# Reading a minibinder interface, variant by variant

One leucine of the target meets the starting binder in two ways: its backbone forms a hydrogen bond, and its side chain lies against two binder helices. The target is an HTH cro/C1-type domain-containing protein from Deinococcus, and the minibinder has 83 residues. Every structure here is computed, as is every verdict on whether binding rises, falls or holds.

Target: MADNRVKEARETRGLTQPELHVAADIPLSTLQKIEQKRHSPTLDNALGIAEALGEPVERLFVRTSSRTRLKGQKALQEVPST

Starting binder: SHYYLTMPFNPSEADRERIIVLGEKVLANPNDPALIAEFKQLMKEVHAKIFADDPDAVAEFNRMMDRMTRRKVKALIDYLLPQ

Structure prediction before any mutation:
Amino acid sequence: MADNRVKEARETRGLTQPELHVAADIPLSTLQKIEQKRHSPTLDNALGIAEALGEPVERLFVRTSSRTRLKGQKALQEVPST
Amino acid sequence: SHYYLTMPFNPSEADRERIIVLGEKVLANPNDPALIAEFKQLMKEVHAKIFADDPDAVAEFNRMMDRMTRRKVKALIDYLLPQ
Repeated sequence: MADNRVKEARETRGLTQPELHVAADIPLSTLQKIEQKRHSPTLDNALGIAEALGEPVERLFVRTSSRTRLKGQKALQEVPST
Repeated sequence: SHYYLTMPFNPSEADRERIIVLGEKVLANPNDPALIAEFKQLMKEVHAKIFADDPDAVAEFNRMMDRMTRRKVKALIDYLLPQ
């Protein structure tokens, strides 16, 4: 879950990391670690970043199984347990 | 204990429907503080049912919801609703 598109989305909008960390209301060091793919975001951090960038959470943050990219349906399938 | 994006949140069918209906009302009336407060309260109620055996997790979720800005509530609804 550390993989994400936050850096690409931020740069597309012409924002610096200092601008985004303020807009998203998260610590700058937390943003840096998320962009470096060293930390998975908390829900609160993910929501703040998504709101600040105007992007859906699911577009910015990928599931780990999606990244594995097996040609199987498992990598693409979200499996609800209800 | 922090709530990571990947933590499961699997409400009952009835509670899921309640969340969807109220979430859609909030999206349609995004500046209505009473609807925002109702949505926050519903989320706390449903989460507490699911995580009843982890009172520290319940307390942390409640604090997160209480502090959540209107903008973050909207982003949360967008994340939770089907589509």

That leucine is L43. Mutations always belong to the binder, and the residues they touch belong to the target. Each variant is compared with the baseline, the best design so far.

## 1. T6D+M7D

In the binder's opening loop, T6 rests against target M1, while M7 has no steady partner. Will the target be bound less tightly after T6D+M7D?

Result: No, far more tightly, by prediction, and this becomes the baseline. D6 adds a hydrogen bond to M1's backbone, and D7 grazes T68. The binder shifts, bringing its F9 and P11 onto target L70. Either the new bond or the repositioning could explain the gain.

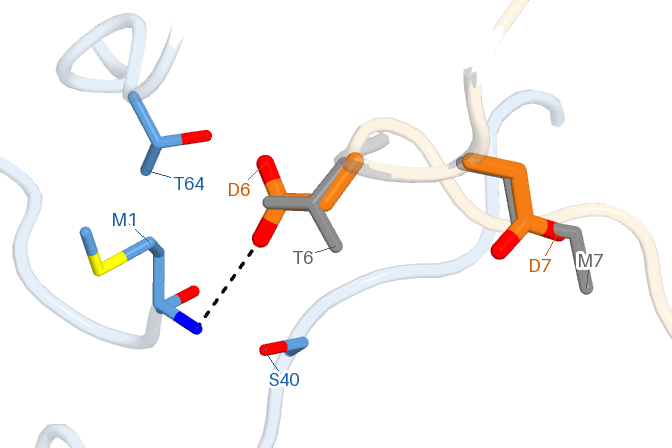
T6D+M7D near target M1, S40 and T64, with old side chains gray, new ones orange and target residues blue. Throughout, dashed lines are the polar contacts of just the one model drawn; a bond that most other predictions lack is treated as absent in the text.

## 2. R16Y+K72N

R16, in helix 1, lies against L70 and hydrogen-bonds to its backbone. K72, in helix 4, forms a salt bridge with D44 and touches L47. Does R16Y+K72N make a weaker binder?

Result: Yes, a far weaker one is predicted, with no reliable placement on the target. Both positive charges disappear, and asparagine cannot replace the salt bridge, a plausible cause.

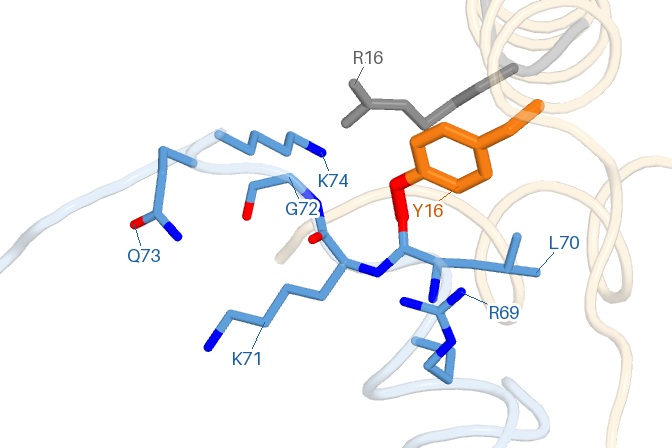
R16Y near target R69, L70 and K71.

## 3. D6N+L76G

D6 bonds to M1's backbone, and L76 in helix 4 sits against L43 and L47. Does D6N+L76G sacrifice binding strength?

Result: Yes, predicted strength drops sharply, and the binding mode becomes uncertain. Glycine removes a hydrophobic side chain and tends to loosen helices, though D6N may contribute too.

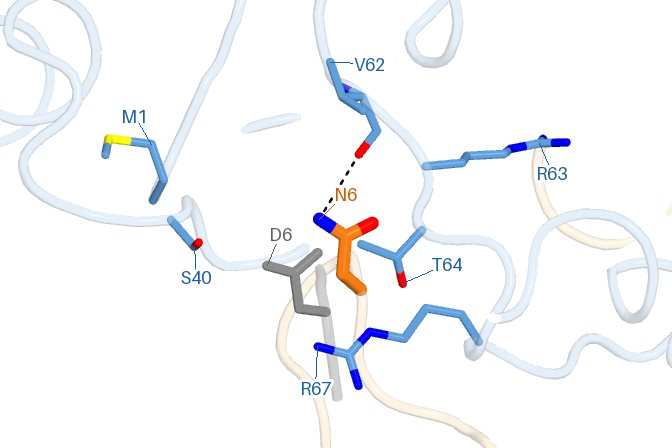
D6N near target M1, S40 and T64.

## 4. Y3H+L76F

Y3, in the opening loop, touches L43 and pairs with it backbone to backbone. L76 covers L43 and L47. Does Y3H+L76F improve recognition of the target?

Result: No, modelled recognition worsens greatly. H3 keeps the backbone bond but loses the packing. F76 still meets both leucines, although its rigid ring may fit them less well.

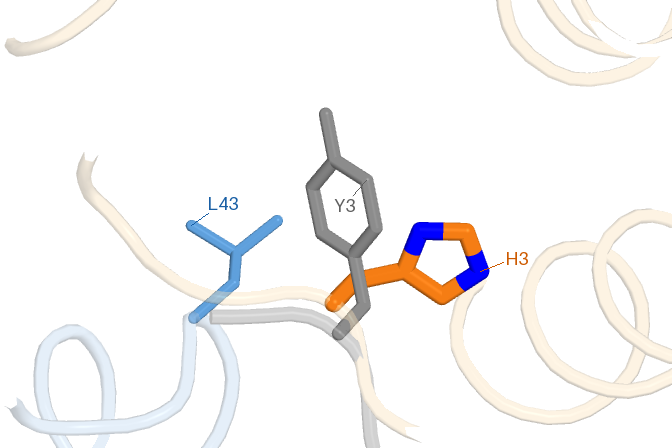
Y3H beside target L43.

## 5. D7E+Y79R

D7 only brushes T68, while Y79 in helix 4 leans on V57. Does D7E+Y79R disrupt association with the target?

Result: Yes, predicted association suffers severely, and no dependable complex emerges. Replacing an aromatic ring with a charged group beside a valine seems more damaging than lengthening an acid.

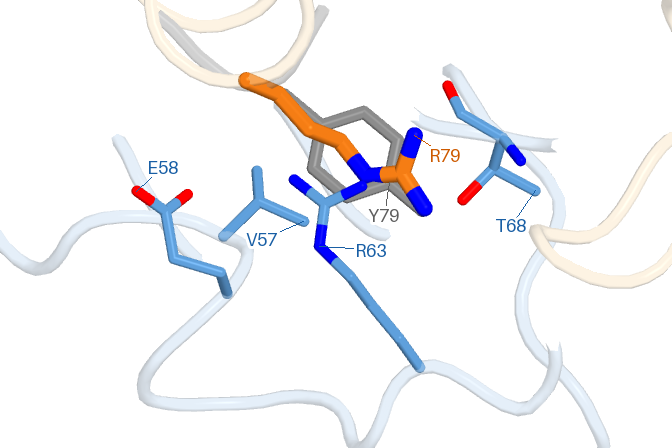
Y79R near target V57, E58 and R63.

## 6. A75V+D78E

Both positions lie in helix 4, where A75 just reaches L47 and D78 just reaches E58. How does A75V+D78E bind compared with the baseline?

Result: It is predicted to bind far more tightly and becomes the baseline. V75 nestles against L47 and E51, while E78 has no steady partner. Valine may fill spare room, and glutamate suits helices better than aspartate, but their shares cannot be separated.

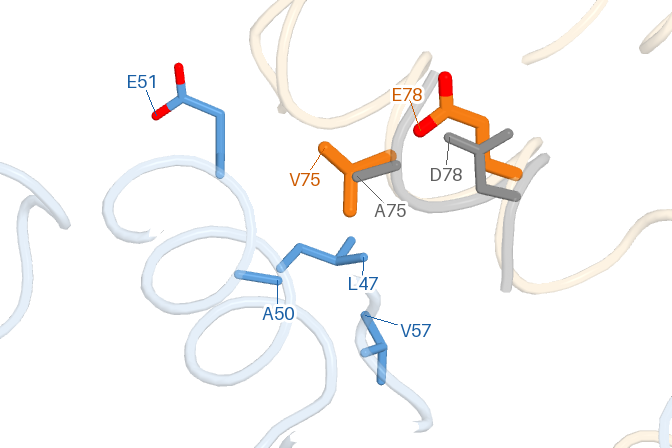
A75V+D78E near target L47, A50, E51 and V57.

## 7. S1E+M64E

S1, at the binder's tip, makes no lasting contact. M64, in helix 3, lies against L43 and D44. Will the target be held less tightly after S1E+M64E?

Result: Yes, far less tightly in the model. E1 stays free, while E64 leaves L43 and only skims D44. The binder shifts, and its Y79 meets target R63. Lost hydrophobic contact and repulsion between acids are likely costs.

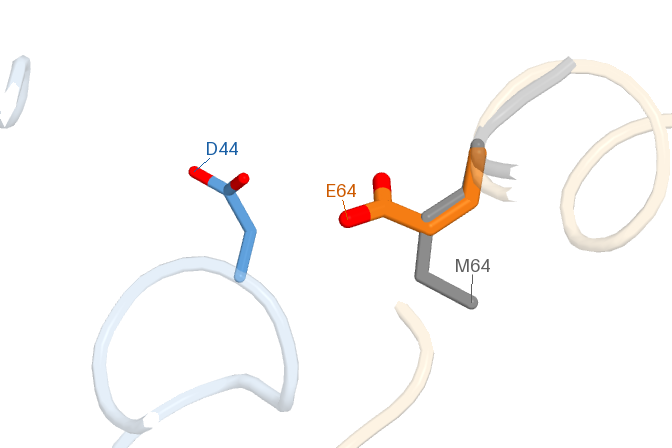
M64E beside target D44.

## 8. S1G+L76M

S1 has no steady partner, whereas L76 spans L43 and L47. Might S1G+L76M make this a weaker binder?

Result: Yes, it is predicted to be weaker. G1 stays free, and M76 keeps L47 but loses L43, while binder D6 picks up contact with M1. Leucine's branched shape probably spans the pair better.

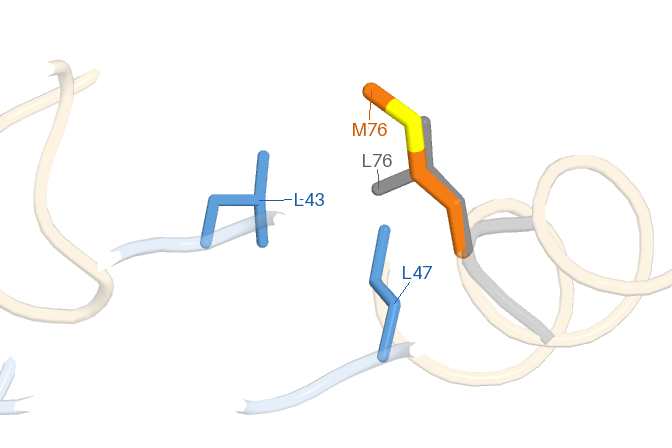
L76M beside target L43 and L47.

## 9. D6N+E78W

In this baseline, D6 hydrogen-bonds to T64, and E78 has no regular contact. Does D6N+E78W give up binding strength?

Result: Yes, computed strength falls. N6 touches T64 without the bond, and W78 merely grazes P56, E58 and K71. The large ring apparently offers too little in return.

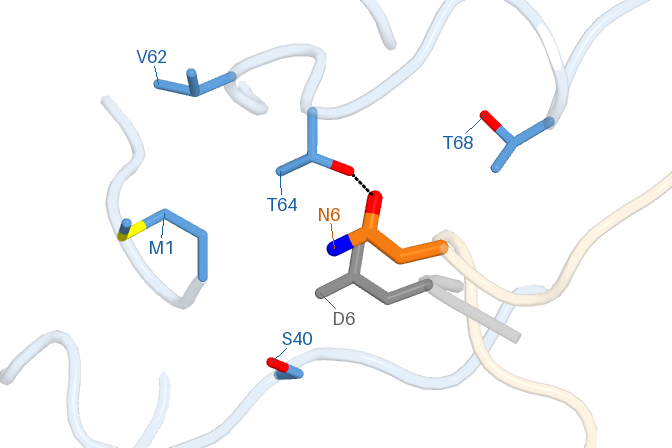
D6N near target M1, S40 and T64.

## 10. K72E+Y79L

K72 pairs with D44 and touches L47, while Y79 covers V57 and E58. Does K72E+Y79L confer better recognition?

Result: No, predicted recognition is far poorer, with no trustworthy pose. The charge reversal would set an acid against D44, and leucine offers less surface than tyrosine.

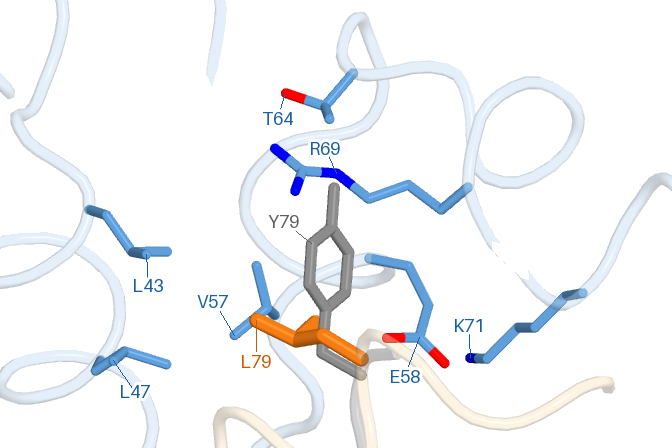
Y79L near target V57 and E58.

## 11. R16F+M64K

R16 rests on L70, and M64 on L43 and D44. Does R16F+M64K disturb the association?

Result: Yes, severely, by prediction, and the binder cannot be placed with confidence. Lysine might seem to suit D44, but it also brings charge to hydrophobic L43. R16F may share the blame.

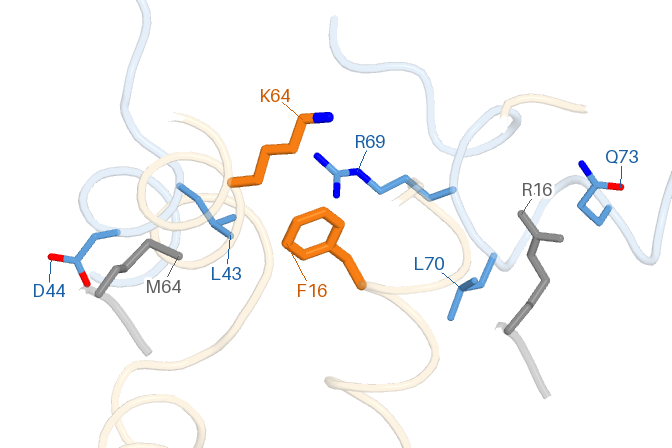
R16F+M64K near target L43, D44 and L70.

## 12. Y4I+L5G

In the opening loop, Y4 touches P41 and T42. L5 bonds backbone to backbone with P41 and fits among P41, A46, V57 and F61. How does Y4I+L5G compare with the baseline?

Result: Its modelled binding is far weaker. I4 takes over the bond to P41, and G5 has no steady contact. As the binder shifts, its Y3 loses L43 and its I19 loses L70. Emptying the hydrophobic pocket probably unseats the loop.

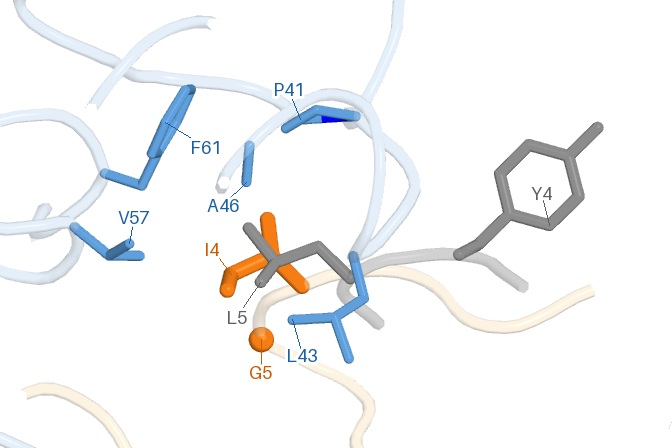
Y4I+L5G near target P41, A46, V57 and F61.

## 13. K72R+V75Y

K72 meets D44 and L47, and V75 meets L47 and E51. Will K72R+V75Y loosen the hold on the target?

Result: Yes, the predicted hold is far looser. R72 forms salt bridges with D44 and E51 and bonds to A24's backbone, while Y75 moves onto A50, E51, G54 and E55. Binder R67 also pairs with D44. But the pose shifts, and binder R16, I19 and L80 all leave L70, which may outweigh these additions.

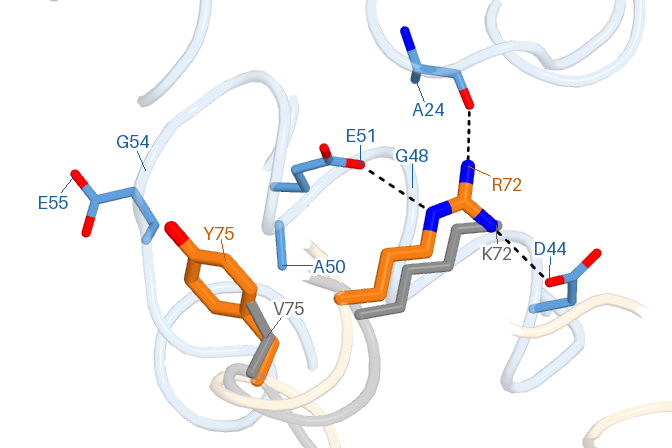
K72R+V75Y near target A24, D44, A50 and E51.

## 14. F9N+V75G

F9, in the opening loop, brushes T68 and R69, and V75 sits on L47 and E51. Would F9N+V75G weaken the binder?

Result: Yes, greatly, according to the prediction, which finds no convincing pose. Glycine may destabilize helix 4, and F9 may matter in ways its faint contacts do not show.

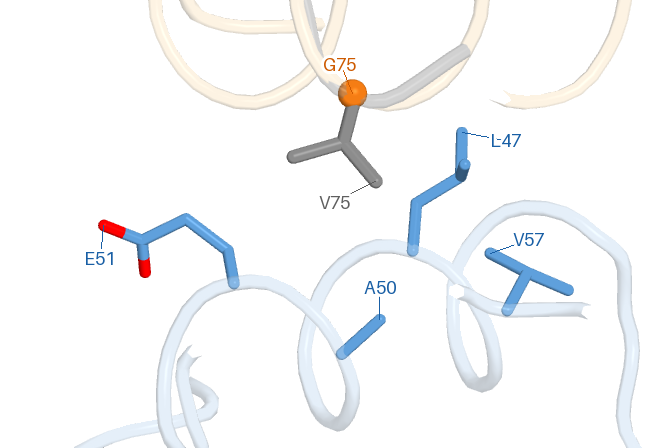
V75G near target L47, A50 and E51.

## 15. D6R+V75L

D6 bonds to T64, while V75 touches L47 and E51. Does D6R+V75L cost binding strength?

Result: Yes, expected strength declines. R6 loses the bond and only grazes its neighbours, and L75 trades L47 for A50. New contacts from binder T69 and K72 to E51, and Y79 to R63, apparently fail to compensate.

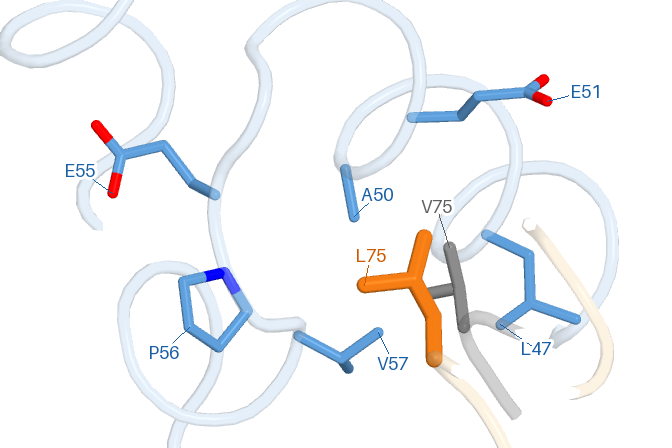
V75L near target L47, A50 and E51.

## 16. K72I+L80I

K72 reaches D44 and L47, and L80 in helix 4 touches L70. Does K72I+L80I sharpen recognition?

Result: No, computed recognition deteriorates badly, leaving the pose unresolved. Isoleucine cannot form the salt bridge, and two added β-branched side chains may strain the helix.

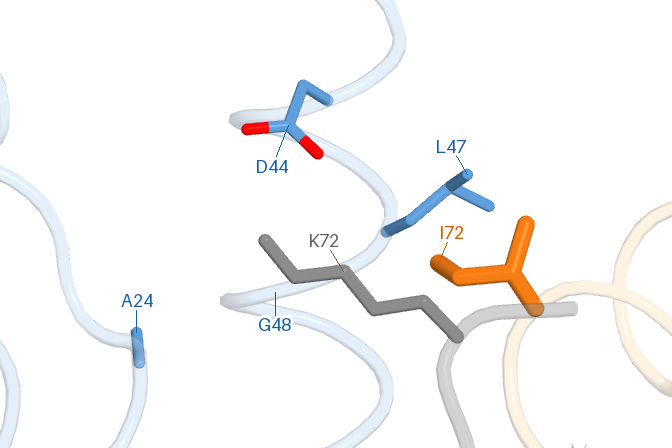
K72I near target D44 and L47.

## 17. D6Y+K72Q

D6 bonds to T64, and K72 pairs with D44. Does D6Y+K72Q disrupt association?

Result: Yes, heavily, by prediction, and no credible complex appears. Glutamine keeps much of lysine's reach without its charge, which points to the salt bridge, although bulky Y6 could also interfere.

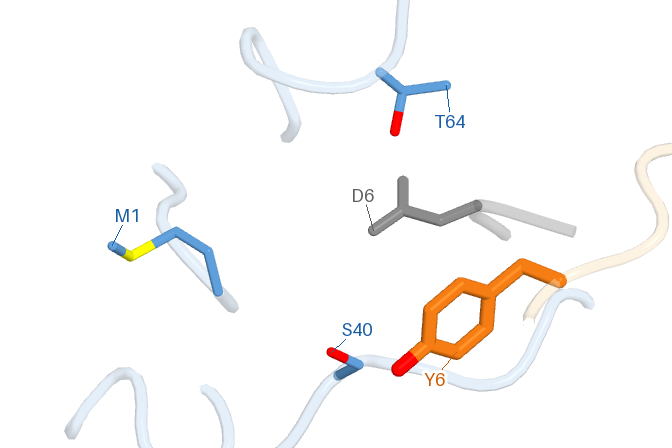
D6Y near target M1, S40 and T64.

## 18. R16A+V75A

R16 lies on L70, and V75 on L47 and E51. How does R16A+V75A bind relative to the baseline?

Result: Predicted binding is about the same, and the baseline stays. A16 grazes L70 and K71, and A75 grazes L47. The pose shifts: binder Y4 loses its packing on P41, but L5 gains L43, and E17 and E78 hydrogen-bond to Q73 and R69 respectively. These gains may offset the losses, so neither R16 nor V75 appears indispensable.

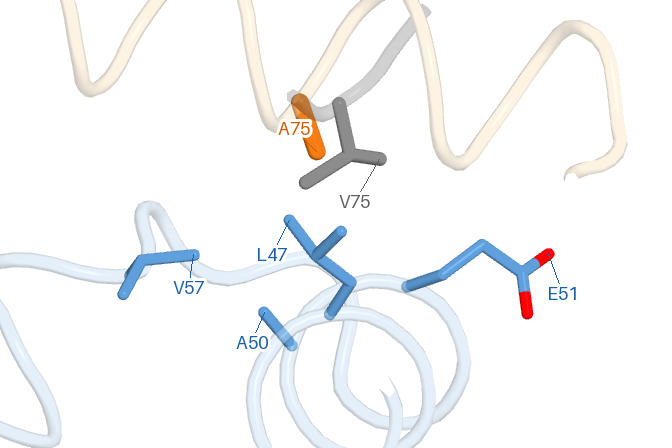
V75A near target L47, A50 and E51.

## What this target wants

The best design carries T6D+M7D+A75V+D78E and is predicted to bind far better than the start.

Final binder: SHYYLDDPFNPSEADRERIIVLGEKVLANPNDPALIAEFKQLMKEVHAKIFADDPDAVAEFNRMMDRMTRRKVKVLIEYLLPQ

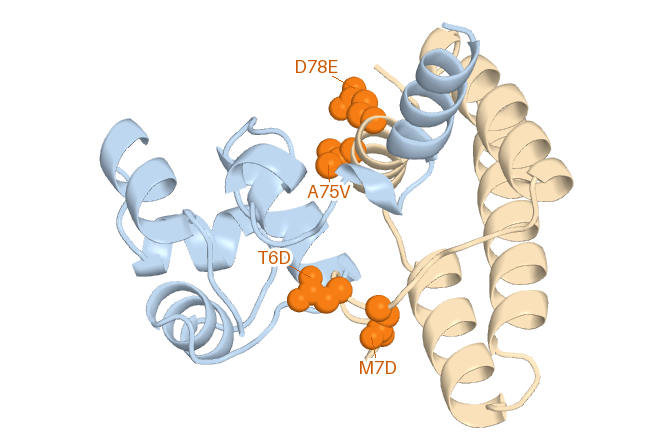
The whole final complex, target pale blue and binder pale orange, with side chains that differ from the start as orange spheres.

Because mutations come in pairs, preferences at single positions remain inferences. The predictions favor an opening loop whose backbone bonds to target P41 and L43, with binder Y3 against L43, L5 in the hydrophobic pocket, and D6 accepting a hydrogen bond from T64.

On the binder's helices, they favor uncharged M64 against L43, branched L76 across L43 and L47, aromatic Y79 over V57, and a small hydrophobic residue at 75. Positive K72 and R71 complement target D44 and E51, while binder P11, R16, I19 and L80 gather around target L70.

They disfavor charge at 64, loss of charge at 72, bulk at 75, glycine at 5, 75 or 76, and new contacts gained at the price of leaving target L70.